The target was the ATP-dependent dethiobiotin synthetase BioD from Planctomycetaceae.

Target sequence: MSSDLPEGNLEVMHGLFITGTDTEVGKTHVTCEIARTLSAAGSRVGLYKPVCSGGISGGDGTIVWDDLQRLNNALPEPVPVDRICPQRFVAPLAPPVAAREEGRTIDEQLLRTGIHGWDDAADVLLVEGVGGLLCPLTDRETVADLAVDFGFPLLIVSPQRLGTINHTLMTVEVARSRGLHVAGIVMNHVVPPADDSVASNAAEIASRAGVPVIAELPYHPSLGLPGSDPDVKIDWWKVIRATADTEGAVDSND

Starting nanobody (both chains are numbered sequentially, without an antibody scheme): QVQLVESGGGLVQTGDSLRLSCAASGRTFSDFTMGWFRQAPGKERELVAAISRRGRNTYYADFAKGRFTISRDNAKNMLYLRMSSLKPEDTAVYYCAARYGYQLRLRPEYVHYWGQGTQVTVSS

All structures and binding outcomes here were computed, and none was measured in an assay.

## Variant 1: Y102F and R107Y

Y102F with R107Y was a regression in predicted binding from the starting design, the initial reference. In CDR3, Y102 had nestled among the target's hydrophobic M13, I115, L125 and F152 and hydrogen-bonded to its D119. Phenylalanine kept that packing and added target V12 and H116, but lacked the hydroxyl for D119. R107 had only grazed the target, and tyrosine found no lasting partner. The binder shifted and its Q103 lost packing against target G151, though neither substitution could be blamed alone.

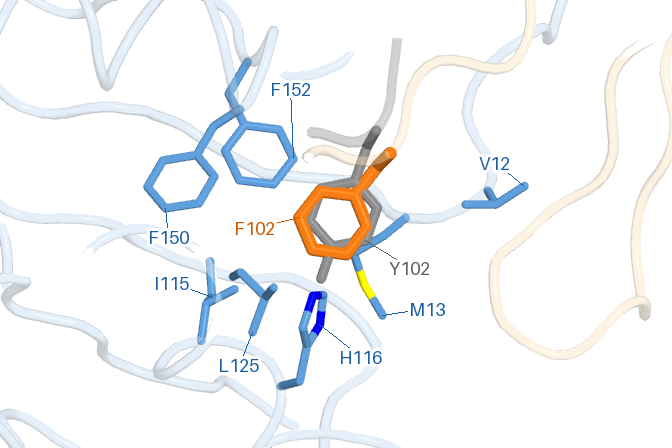
Y102F, with the old side chain in gray, the new one in orange, and target residues including M13, I115, L125 and F152 in blue. Only one of the repeated predictions is pictured each time, with dashes for its possible hydrogen bonds; a bond that most other predictions lack is treated as absent in the text.

## Variant 2: G101D and R107N

With G101D and R107N, the reference was predicted to be much the better binder. The variant could not be placed reliably on the target. Both CDR3 residues had been marginal contacts, but G101 lay beside target D149, where an aspartate might have brought crowding and charge repulsion.

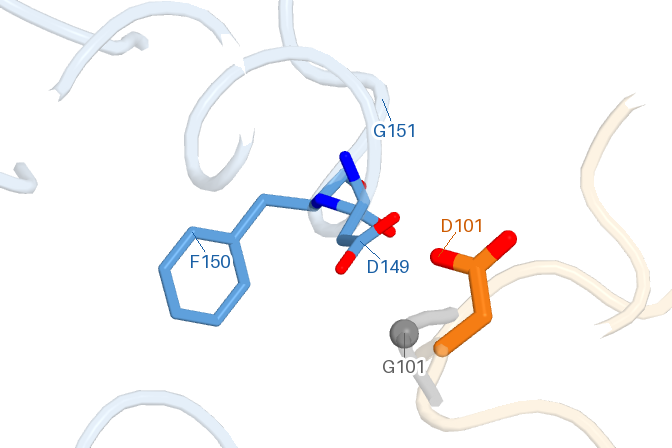
G101D with target D149, F150 and G151.

## Variant 3: R53Q and N57Y

Predicted binding fell sharply after R53Q and N57Y, both in CDR2. No dependable binding mode emerged. R53 had leaned on and hydrogen-bonded to target H116 and formed a salt bridge with target D119, whereas N57 only brushed target N9. Losing the positive charge was a plausible cause, although the bulky tyrosine could have contributed.

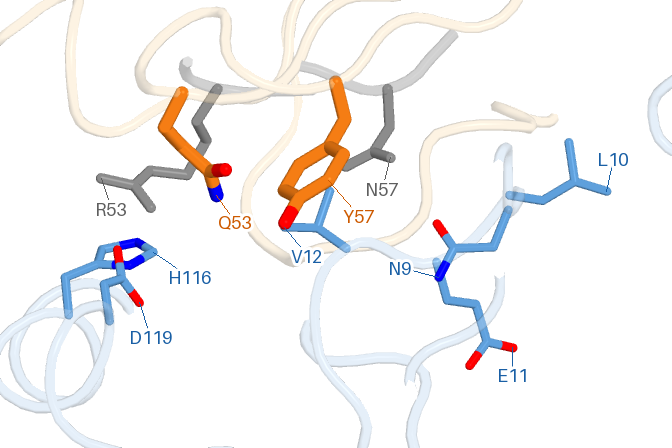
R53Q and N57Y with target N9, E11, H116 and D119.

## Variant 4: Y102H

The Y102H variant's computed affinity was lower than the reference's. Histidine hydrogen-bonded to the target backbone at M13 and F150 and stayed against M13 and F152, but gave up I115, L125 and D119. The binder moved and gained contacts through CDR1 and CDR2, which did not make up the difference. The smaller, more polar ring probably filled this hydrophobic pocket less well.

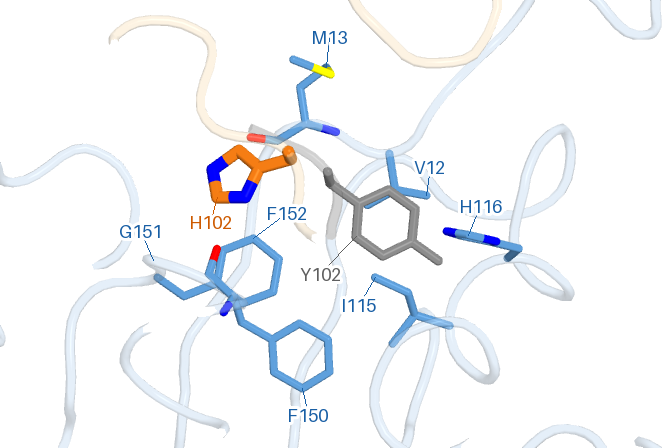
Y102H with target M13, I115, F150 and F152.

## Variant 5: Y102L and Q103G

The predicted consequence of Y102L and Q103G was greatly weakened binding. The model found no convincing arrangement for the complex. Leucine removed the aromatic ring from the pocket, while glycine replaced a residue that had rested against target G151 and hydrogen-bonded to its backbone. Poorer filling and a floppier CDR3 were both possible explanations.

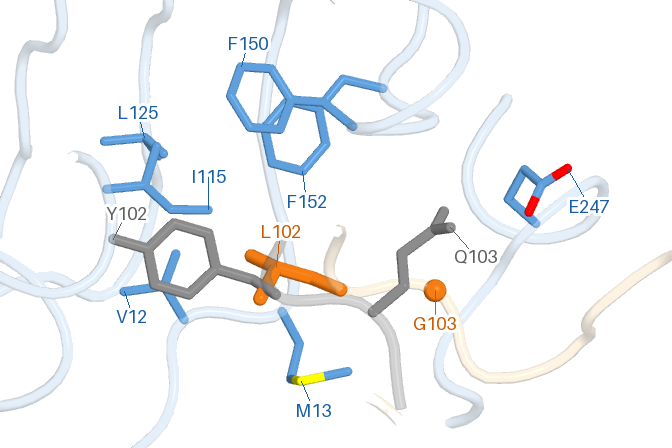
Y102L and Q103G with target M13, I115, L125 and F152.

## Variant 6: Y102F and Y110R

The model suggested that Y102F with Y110R left recognition of the target about the same, and the reference was retained. F102 again occupied the hydrophobic pocket without the bond to target D119. Further along CDR3, R110 kept tyrosine's contact with target V148 and added a hydrogen bond to the backbone of target G179. Either the hydroxyl at 102 was dispensable or the arginine offset its loss.

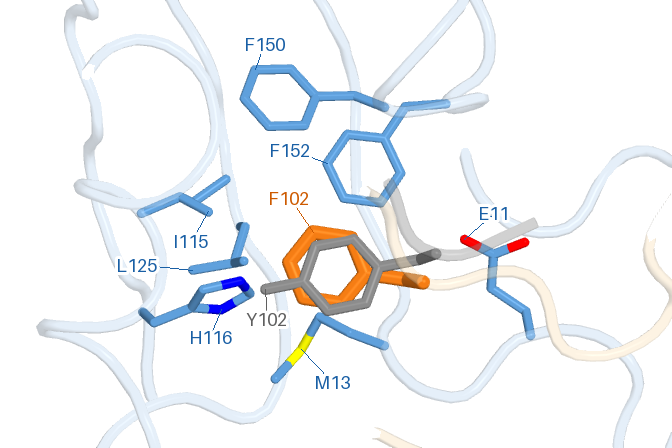
Y102F with target M13, I115, H116, L125 and F152.

## Variant 7: D31Y and R105Y

D31Y with R105Y brought no clear change in predicted binding and was not kept. In CDR1, Y31 lay against target Q109 and T113 but lost aspartate's hydrogen bond to Q109. In CDR3, R105 had scarcely reached target E247, whereas Y105 settled against target P6 and L10. Binder Y102 also picked up target V12 and H116, so gains and losses may have balanced.

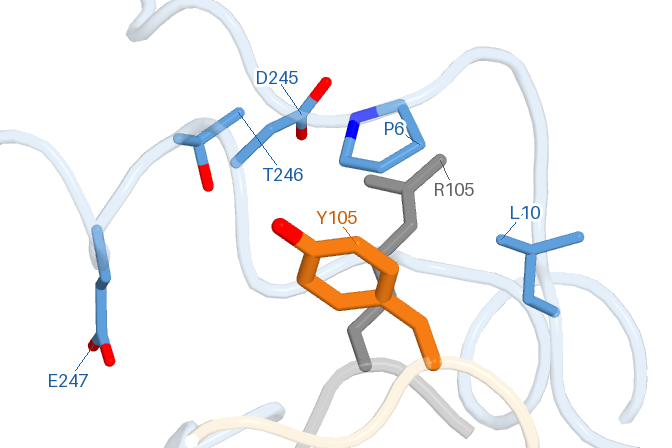
R105Y with target P6, L10 and E247.

## Variant 8: R54K and Q103P

With R54K and Q103P, the reference was outperformed in predicted binding, and this variant replaced it. In CDR2, lysine preserved the salt bridge to target D120. P103 stayed against target G151 without glutamine's hydrogen bond, and binder R27 came to rest on target Q109. The contacts did little to explain the gain. Proline may have stiffened CDR3 in a useful shape, but it was not tested alone.

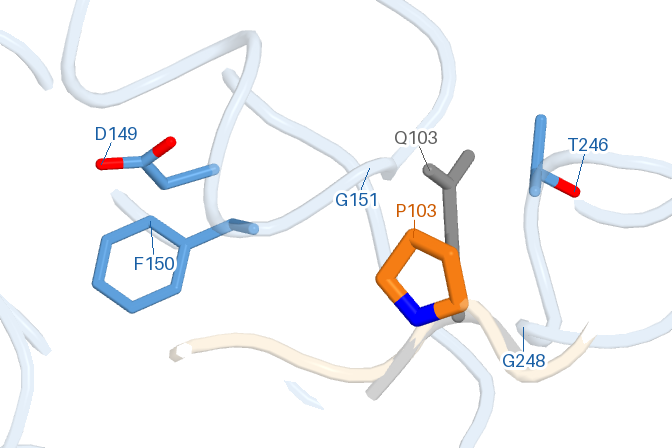
Q103P with target D149, F150 and G151.

## Variant 9: N57R and Y110R

Predicted binding improved after N57R and Y110R, and both were carried into a new reference. N57 had only skimmed the target, while the longer arginine lay along its E11 and V12 as the binder repositioned. R110 reproduced what tyrosine had been doing in the outgoing reference, touching target V148 and hydrogen-bonding to the backbone of target R178. The added contact was therefore at 57, where positive charge may have suited the acidic E11, though the credit belonged to the pair.

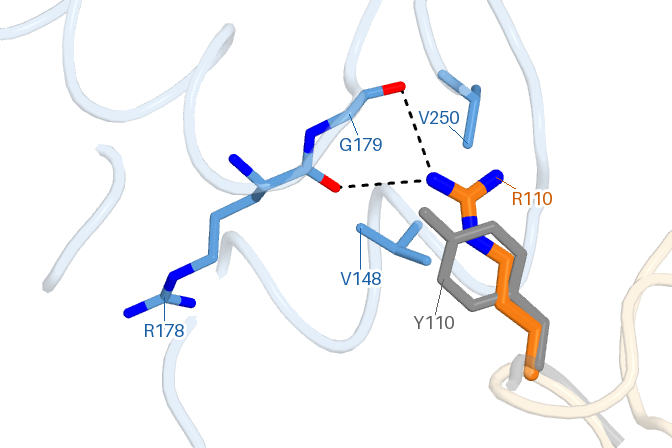
Y110R with target V148, R178 and G179.

## Variant 10: D31R

The D31R variant's computed affinity was far lower than the reference's. Aspartate had sat against target T113 and H116, and arginine retained only T113. Binder R27 also let go of target Q109, and binder K54 of target D119. A long, positive side chain seemed ill suited to this helix, which carries the target's own R112, and may have unsettled neighboring contacts.

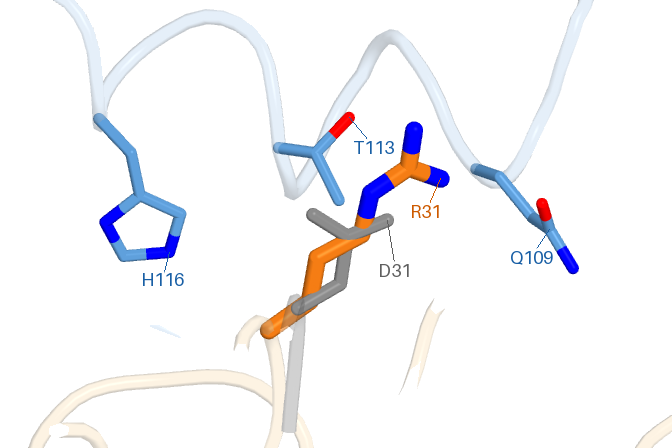
D31R with target Q109, T113 and H116.

## Variant 11: R57F and Y102R

The modelled consequence of R57F and Y102R was much weaker binding. F57 left target E11 and V12 for M13 and D251. R102 made hydrogen bonds to the target backbone but lost packing against M13 and L125. The binder shifted, and its R99 exchanged bonds to the target backbone for a salt bridge with D149. Putting a charge in the hydrophobic pocket was probably costly, though its effect was not separated from that of R57F.

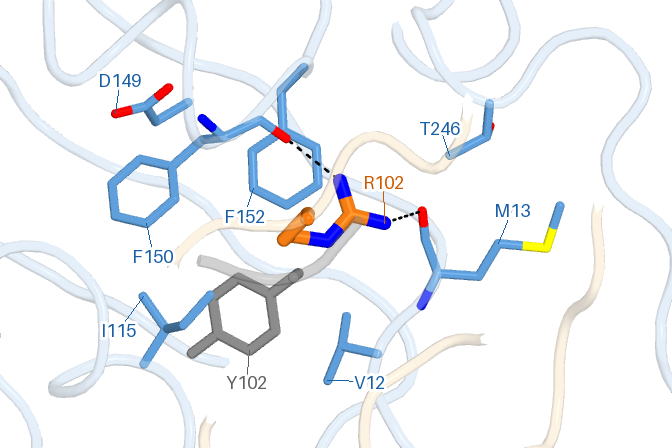
Y102R with target M13, I115, F150 and F152.

## Variant 12: R99I and R110V

The model suggested that R99I with R110V hindered recognition of the target. In CDR3, R99 had hydrogen-bonded to the backbone of target V148 and D149, and R110 to that of target R178. Neither replacement held a stable contact, presumably because both were short and lacked side-chain donors. The binder moved, and new backbone bonds from its G101 and Y102 did not compensate.

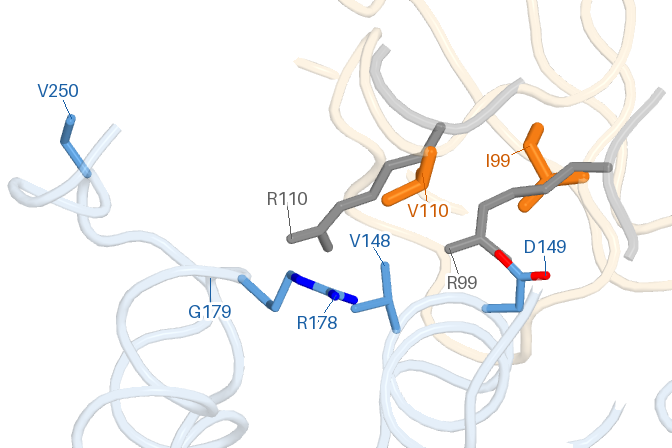
R99I and R110V with target V148, D149 and R178.

## Variant 13: R27P and R99L

R27P with R99L was a step down from the reference in predicted binding. In CDR1, proline lost arginine's packing and hydrogen bond with target Q109. L99, like isoleucine before it, failed to engage target V148 and D149, and the binder shifted. Both results were consistent with position 99 needing a long hydrogen-bond donor, though each involved a second substitution.

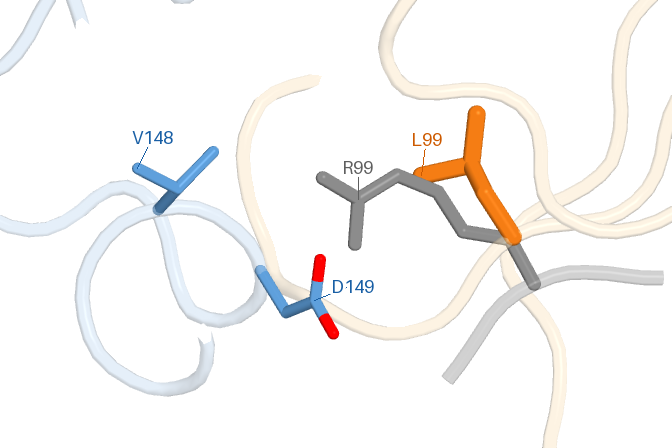
R99L with target V148 and D149.

## Variant 14: Y100R and R110S

With Y100R and R110S, the reference was expected to be by far the better binder. No trustworthy complex was obtained. In CDR3, Y100 had lain across target Q109, R112 and T113, where an arginine would face a like charge. Serine was probably too short to reach the target's V148 and R178, so either change could have done harm.

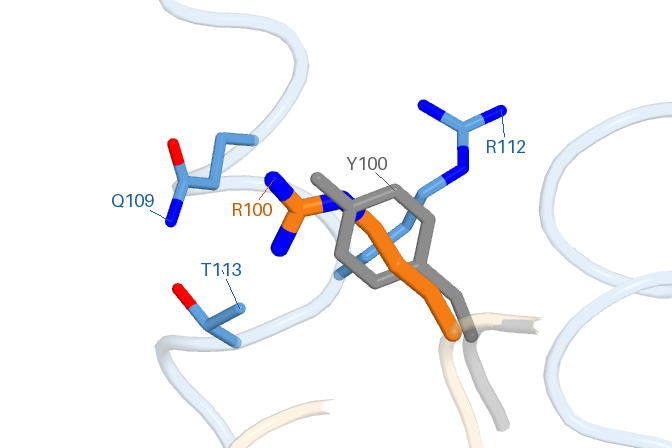
Y100R, laid onto the earlier design's pose, with target Q109, R112 and T113.

## Variant 15: R57V and G101H

Computed binding dropped steeply after R57V and G101H. The binder's placement was too uncertain to assign contacts. Valine removed the long side chain that had met target E11 and V12, and histidine added a ring where glycine just touched target D149 and F150. Together with G101D, this hinted at little room at 101, although neither substitution there was isolated.

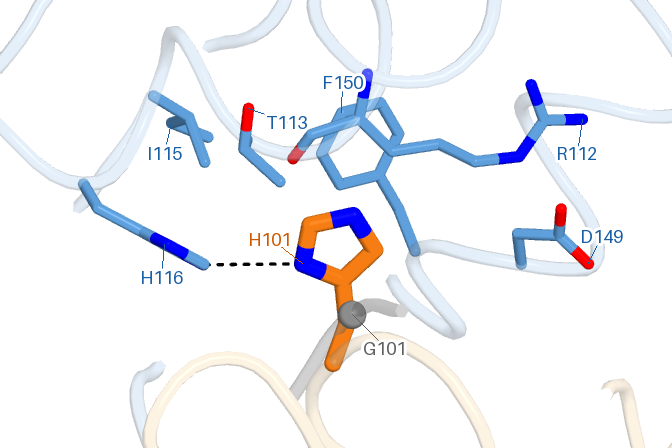
G101H with target I115, H116, D149 and F150.

## Variant 16: K54R

The K54R variant's predicted affinity was higher, and it became the reference. Restoring the original arginine kept lysine's contact with target D119 and salt bridge to D120. It added a hydrogen bond to the D119 backbone, and engaged target E11 through packing and its own backbone. As the binder resettled, its S52 and L104 met target M13. The broader guanidinium group, with more donors than lysine's amine, probably suited this acidic patch better in this background.

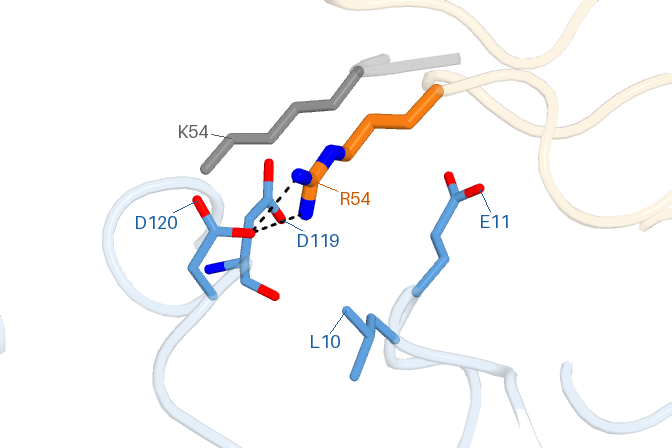
K54R with target E11, D119 and D120.

## Variant 17: L104F

The predicted consequence of L104F was a large loss of binding. In CDR3, leucine had rested against target M13, whereas phenylalanine only grazed target E247 and A249. The binder shifted, and its S52 and R57 also left M13. The larger, rigid ring apparently did not fit where leucine had.

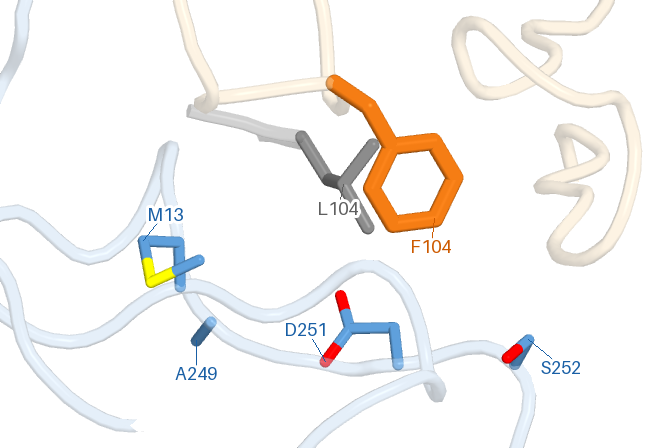
L104F with target M13, A249 and D251.

## The final design

The best design overall was variant 16, which differed from the start by N57R, Q103P and Y110R. It was predicted to bind far better than the starting nanobody, with a confidently modelled interface.

Final sequence: QVQLVESGGGLVQTGDSLRLSCAASGRTFSDFTMGWFRQAPGKERELVAAISRRGRRTYYADFAKGRFTISRDNAKNMLYLRMSSLKPEDTAVYYCAARYGYPLRLRPERVHYWGQGTQVTVSS

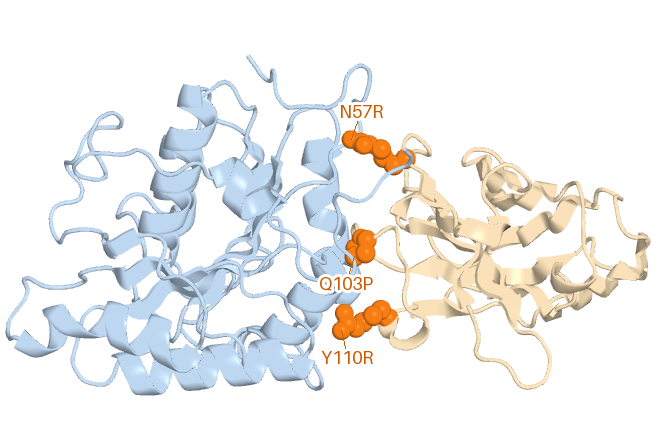
The final complex, with the target in pale blue, the binder in pale orange and side chains that differ from the start as orange spheres.

## What this target wants

The predictions favored a large aromatic residue at binder position 102, in the pocket formed by target M13, I115, L125, F150 and F152. Tyrosine served well, and phenylalanine was tolerated in one pairing. Around it they favored tyrosine at 100 against the target's Q109 to T113 helix, glycine at 101, proline at 103 against target G151 and leucine at 104 against target M13.

In CDR2 they favored arginines, with R53 and R54 pairing with target D119 and D120, and R57 reaching target N9 and M13 in the final model. Hydrogen-bond donors held the other side, with binder R99 and H112 at target V148 and D149, and binder R110 at the target's R178 backbone. In CDR1, R27 and D31 bonded to target Q109.

The predictions argued most directly against arginine at 31, histidine at 102 and phenylalanine at 104, and for arginine over lysine at 54, since each was tested alone. Paired substitutions also warned against losing the charge at 53, adding a side chain at 101, placing arginine at 100 or 102, and using aliphatic residues at 99 or short ones at 110.